# Editing a nanobody against a Cryptosporangium hydrolase

Our target is a metal-dependent hydrolase of the endonuclease/exonuclease/phosphatase family, from Cryptosporangium.

Here is its sequence: MAGAAEPAGAAEAGAAVAAGAPAAPRVWLRVLNWNVRGLRDDVDALARTIRGTAPHVVVLQEAPRVLRWRARAAQLARRCGLVVVRGGGDASGNLVLASLAVTVRETAVVRLPFTRFQHPRAAVVVRGALAGAPFTVVGVHLGLTGPERAAHVPVLLDAVPGDEPTVVAGDVNETADGPAWRALTERLVDVGADDPTPTFSTRSPRRRIDALFVSPGVPARGYQVLDTPEVTRASDHRPLVAEFGLTR

And here is our starting nanobody: EVQLVESGGGLVKPGGSLRLSCAASGFTVSDYDLAWFRQAPGKEREFVSAIINEDFTLYARSVKGRFTISRDNAKNSLYLQMNSLRAEDTAVYYCAAERLGPGQPFDDDLAYWGQGTLVTVSS

In silico complex, binder last:
């Protein structure tokens, strides 16, 4: 090669792809996951953060569950430029928002096994489509104790459909070396497995306890944990974002 | 006619730096989601980086912290600053653009693609 940094010639542009065929064309679904601490912090910063990422689906934990929770969920969705799909008070604070580009096909709330003296837990299941490509998103907030999570995971996994790309997003309440996390990864891929960035707490970030999981064979890209000053004002958890390659 | 033309590829030693440019014509870059991809010999095309919306950036894990995507609206151009280059970064680099719309996804079939520029990292 010549000594100077020579741009790849025009001939290289046309020839460079001959050796490797690209995968099937994809439609890229952007999912944001965030535990929002009951919207008790800076909600404007929270909404700006969500809006700035232009997500197709937003999965929240600790959304309002009691006072005026339907109205508060709708107001949050409006501030984010999104619509409410399912959840809130009737899903133990799990809330799914989506852009108008998402076609909602089906929603369900799955009750997780109850443990005495613990908060009831649920998962929200949303089957949708984006530009004609089907997908499922499952939003979850697992229990605070190991025994709870051990009981929750099998029920959660039974809600994951086998027939289309599925993203499971949520607050796992344990780190990746924990037994519930490991049980999830027997069926699903941890999108952030190679990125140790903590998700909790925003003021003293030490643990990765929030996750995006996806069906095996679904491409994922652009995984990141957002850690801006606005995020720190908005919640004690950091949001996660990734894109997932769908086929029609 | 929409066109994307990459430039700035070449030969560079490991640890070196290179800046790729992508000149857009036929559309205004601020109206588009913009991305860089690369394809090494014998491999699938892979995502490198994107600017989504106004200023939200995404990076592949393998390049995060080493590469920086940027846009210059006045020059109607997209850039990729590549630092701390490694042999594994050797590939043809492509820019891509897709028109912004409310909630519109990046769709590989609808995006505009450049013809690519070769980056070779070797001692």

Every structure and outcome we discuss is a computer prediction, and none has been confirmed by experiment.

## G103F

We begin in CDR3 with G103F, which gives a poorer predicted binder than the starting design, our baseline. The binder's Gly103 uses its backbone to hydrogen bond with target His56. Phenylalanine only grazes His56 and nearby Ala101, and the nanobody shifts, losing packing between its Asn53 and target Ala54, and between its Phe106 and target Trp28. The ring seems hard to accommodate.

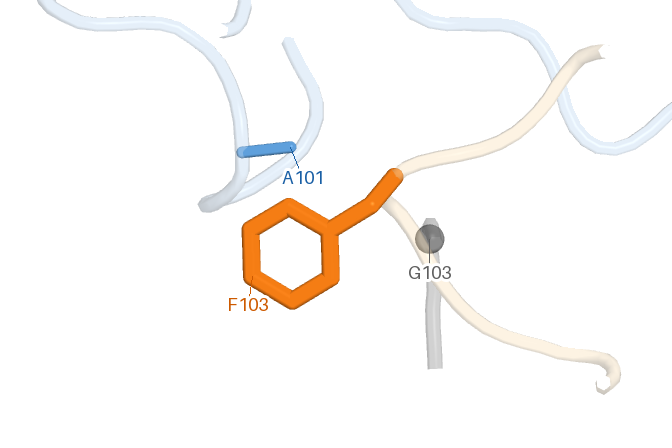
G103F near target Ala101, with the old binder laid onto the new pose; the old side chain is gray, the new one orange and the target blue. Only one of the repeated predictions is pictured each time, with dashes for its possible hydrogen bonds; the description keeps to bonds found in a majority of the models.

## L58F

Turn to CDR2, where the L58F mutant is less likely to bind, by the model. The binder's Leu58 rests against target Gly222 and Glu243. Phenylalanine keeps those neighbors and also reaches target Arg30 and Val241, but the pose moves. Notice that touching more of the target need not mean fitting it better.

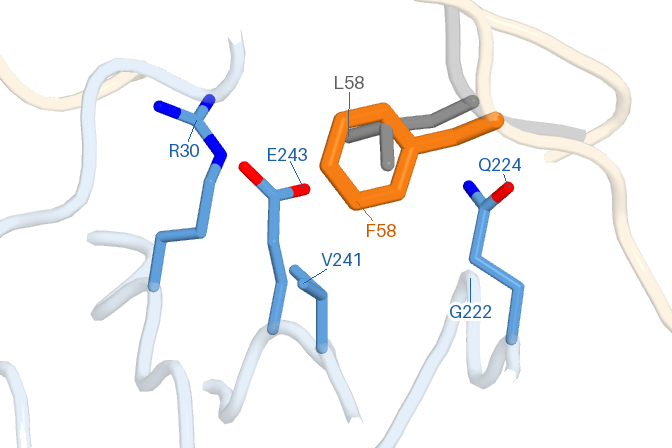
L58F among target Arg30, Gly222, Val241 and Glu243.

## D109W

Back in CDR3, D109W makes a far poorer predicted binder. In the baseline, Asp109 lies against target Pro25 and forms a salt bridge with target Arg248. The mutant cannot be placed reliably, so we have no new contacts to read. The lost charge could matter, but so could the much larger side chain.

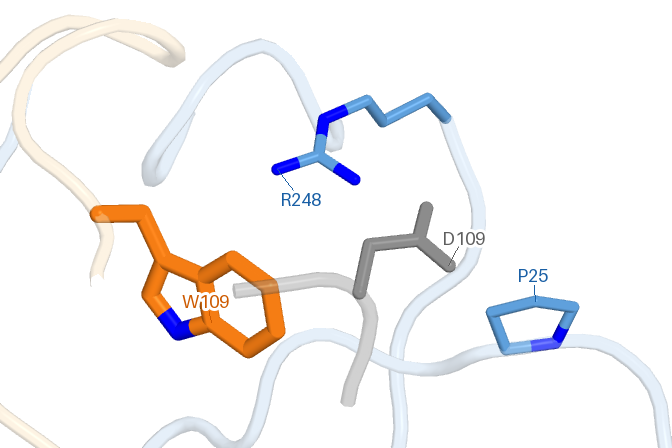
D109W laid onto the baseline pose, beside target Pro25 and Arg248.

## D108F

Next door, D108F leaves the nanobody less likely to bind, by the model. The binder's Asp108 nestles against target Pro25 and Arg26, hydrogen bonding to the Arg26 backbone and to target Trp28. Phenylalanine gives all this up and merely brushes target Ala24.

In the shifted pose, the binder's Phe106 also lets go of Trp28. Its framework residue Lys64 picks up a salt bridge with target Asp195 and a hydrogen bond to the target's Tyr223 backbone, apparently too little to compensate.

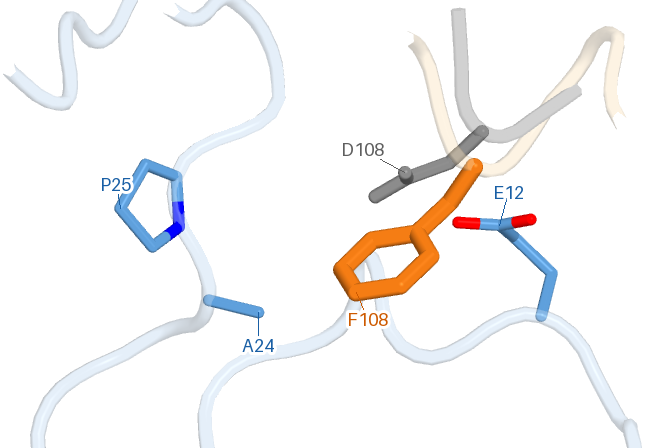
D108F near target Glu12, Ala24 and Pro25, with the old binder laid onto the new pose.

## I52K

With I52K, in CDR2, we get a much poorer predicted binder. The binder's Ile52 leans on target Arg30. Lysine still does, and adds a salt bridge to target Glu243, but it brings a positive charge close to the target's Arg30 and Arg221. The pose changes, and binder Asn53 loses its contacts. Repulsion probably outweighs the new bridge, so look at every charge around a site.

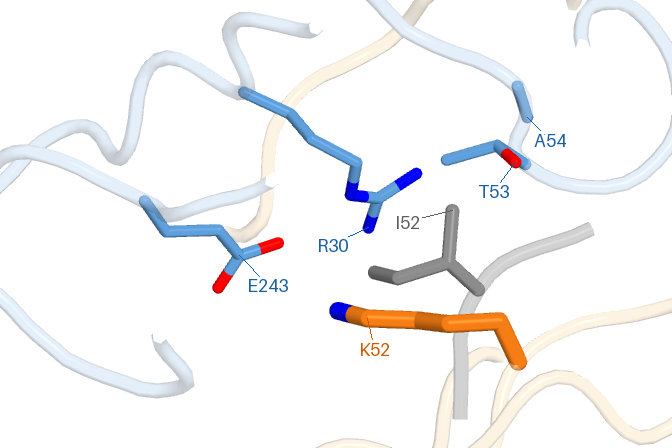
I52K with target Arg30, Thr53, Ala54 and Glu243.

## N53Q

The N53Q mutant, also in CDR2, is about as likely to bind as the baseline, by the model. The binder's Asn53 hydrogen bonds to the backbone of target Arg51 and touches target Ala54. The longer glutamine keeps only the Ala54 contact, and binder Phe56 slips away from target Leu226. That hydrogen bond looks dispensable, but with nothing gained we keep asparagine.

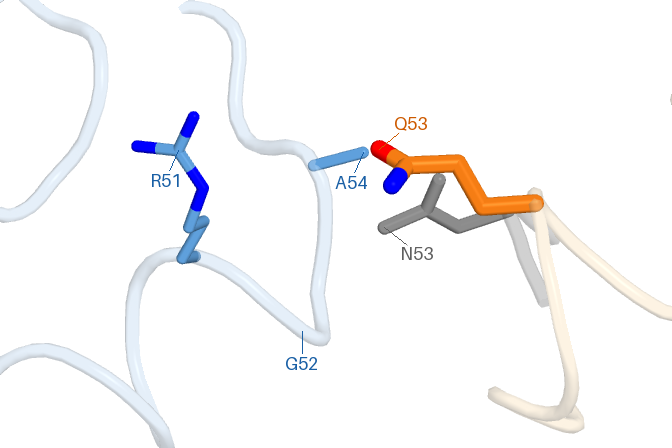
N53Q beside target Arg51, Gly52 and Ala54.

## F56L

Further along CDR2, F56L is far less likely to bind, by the model. The binder's Phe56 sits among target Thr53, Gln224, Leu226 and Val241, where a helix, a loop and a strand meet. With leucine, no dependable pose emerges. It is still hydrophobic, so the size and flat shape of the ring probably matter.

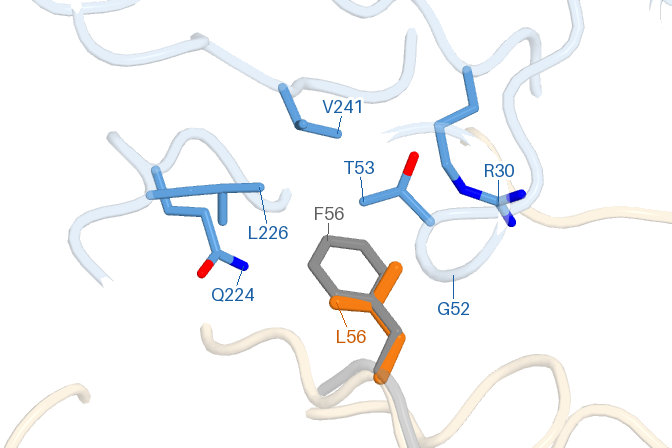
F56L laid onto the baseline pose, among target Thr53, Gln224, Leu226 and Val241.

## G103N

We return to CDR3 with G103N, and predicted binding is essentially unchanged. Asparagine preserves glycine's backbone hydrogen bond to target His56, adds one to the backbone of target Pro55, and contacts target Ser99. Meanwhile the pose shifts, separating binder Asn53 from target Ala54 and breaking the bridge from binder Asp109 to target Arg248. Gains and losses may cancel, and glycine stays.

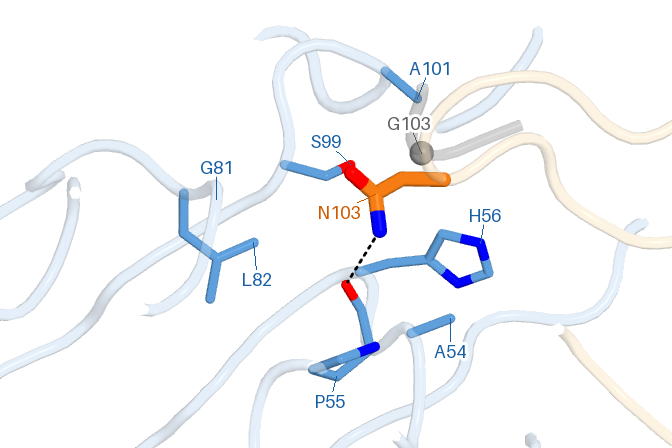
G103N with target Pro55, His56, Ser99 and their neighbors.

## L58S

L58S, in CDR2, yields a far poorer predicted binder. Where leucine meets target Gly222 and Glu243, serine leaves us without a trustworthy structure. A reasonable inference is that this small, polar side chain cannot supply the packing that leucine does.

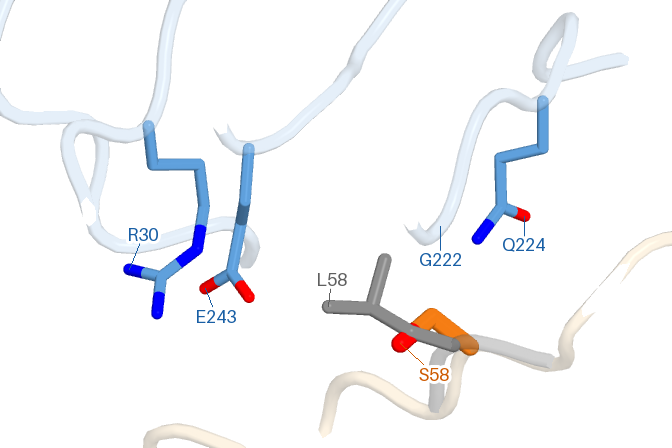
L58S laid onto the baseline pose, near target Arg30, Gly222, Gln224 and Glu243.

## F56Y

F56Y adds just a hydroxyl in CDR2, and the mutant is much less likely to bind, by the model. No convincing complex forms, so we reason from the baseline. The site around binder Phe56, lined partly by target Leu226 and Val241, may offer neither room nor a partner for that hydroxyl. As with leucine, an edit that looks conservative is costly.

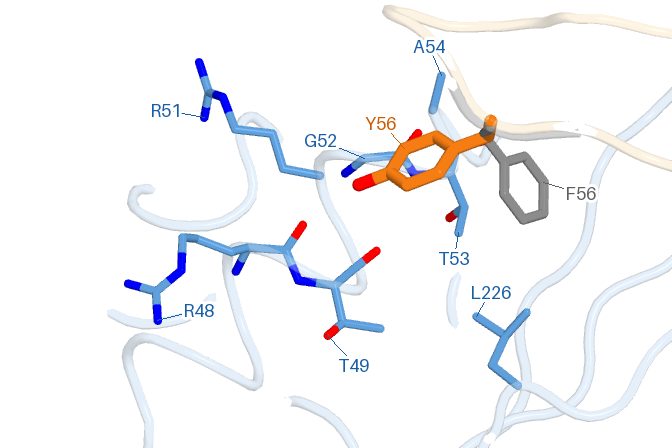
F56Y laid onto the baseline pose, near target Gly52, Thr53 and Leu226.

## G103Y

The CDR3 edit G103Y produces a much poorer predicted binder. Its placement is too uncertain to tell us whether glycine's backbone bond to target His56 survives. Since asparagine is tolerated here while phenylalanine and tyrosine are not, aromatic bulk is the likely problem. The contacts do not explain why tyrosine costs more.

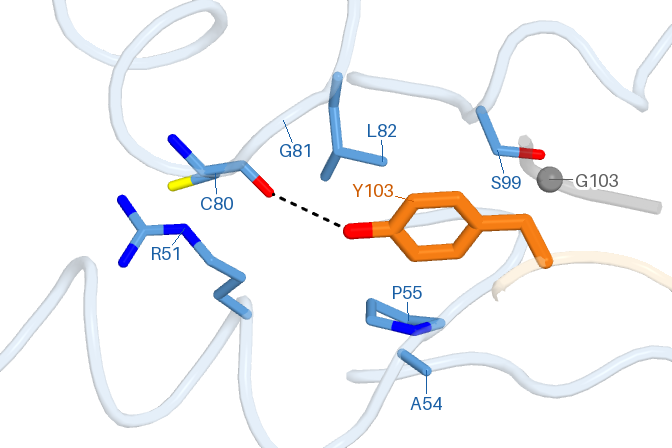
G103Y with target Ala54, Pro55, Leu82 and Ser99.

## D107I

D107I, also in CDR3, gives us a better predicted binder. The binder's Asp107 forms a salt bridge with target Arg248. Isoleucine gives that up and, with a shift in pose, settles against target Val27, a strand residue that binder Pro105 also touches. Salt bridges compete with water, so covering this nonpolar patch may be worth more. We carry D107I forward as the new baseline.

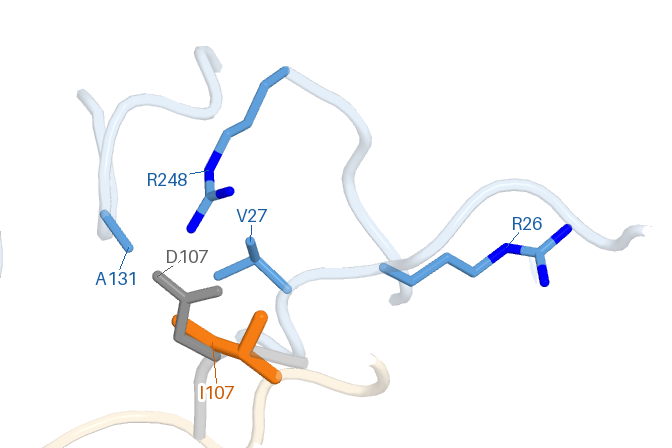
D107I among target Arg26, Val27, Ala131 and Arg248.

## L58K

Add L58K to that baseline, and the nanobody is far less likely to bind, by the model. You might expect lysine in this CDR2 position to pair with target Glu243, which leucine touches, but no reliable pose appears. Perhaps it loses leucine's snug fit while bringing positive charge near target Arg30. Leucine stays.

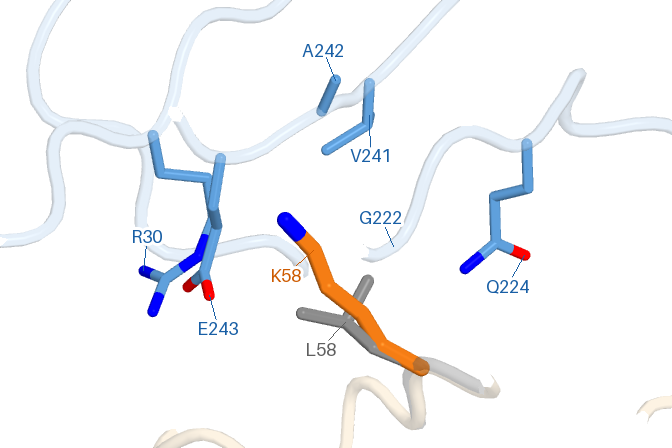
L58K laid onto the baseline pose, near target Arg30, Gly222, Val241 and Glu243.

## F106W

F106W, made in CDR3 alongside D107I, is a better predicted binder than the baseline. The binder's Phe106 packs against target Trp28, and their backbones share a hydrogen bond. Tryptophan does the same, so the contacts alone do not explain the gain, though its broader ring may cover Trp28 more fully. We keep this edit.

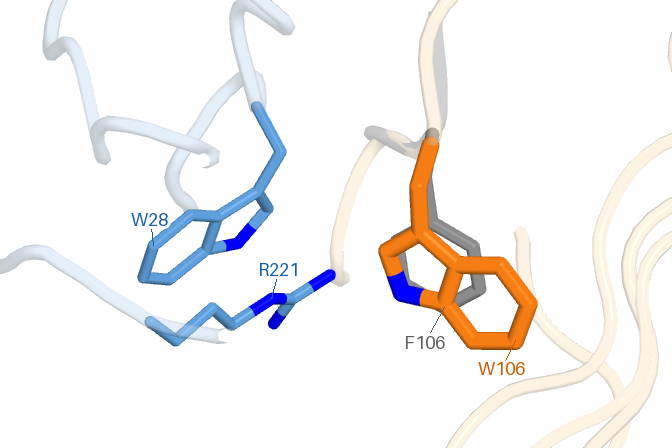
F106W beside target Trp28 and Arg221.

## D107I and F106W together

Our best design carries D107I and F106W. It is a far better predicted binder than the start, and its interface is modelled with confidence.

Here is its sequence: EVQLVESGGGLVKPGGSLRLSCAASGFTVSDYDLAWFRQAPGKEREFVSAIINEDFTLYARSVKGRFTISRDNAKNSLYLQMNSLRAEDTAVYYCAAERLGPGQPWIDDLAYWGQGTLVTVSS

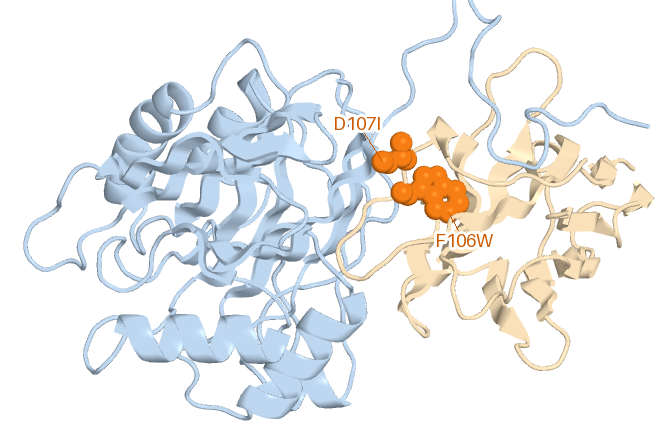
The whole complex, with the target pale blue, the binder pale orange and the D107I and F106W side chains as orange spheres.

So what does this target want? In CDR3, the predictions favor hydrophobic side chains along the target's Val27 and Trp28: proline at binder position 105, tryptophan at 106 and isoleucine at 107. Beside them, they favor Asp108 with its hydrogen bonds, and glycine or asparagine at 103. Binder Asp109 remains against target Pro25, but the best design has no salt bridge to target Arg248, so that pairing appears optional.

In CDR2, the predictions favor closely fitting nonpolar residues: Ile52, Phe56 and Leu58. Position 53 accepts either asparagine or glutamine. The binder's Thr57 backbone bonds to target Gln224, while framework Phe47 and Arg61 meet target Arg221 and Asp194, respectively. Like Pro105, these supporting positions go untested here.

The predictions argue against aromatic bulk at binder positions 103, 108 and 109, and against lysine at 52 or 58, near target Arg30. They also discourage changing size or polarity at 56 and 58, where every replacement tried lowers predicted binding.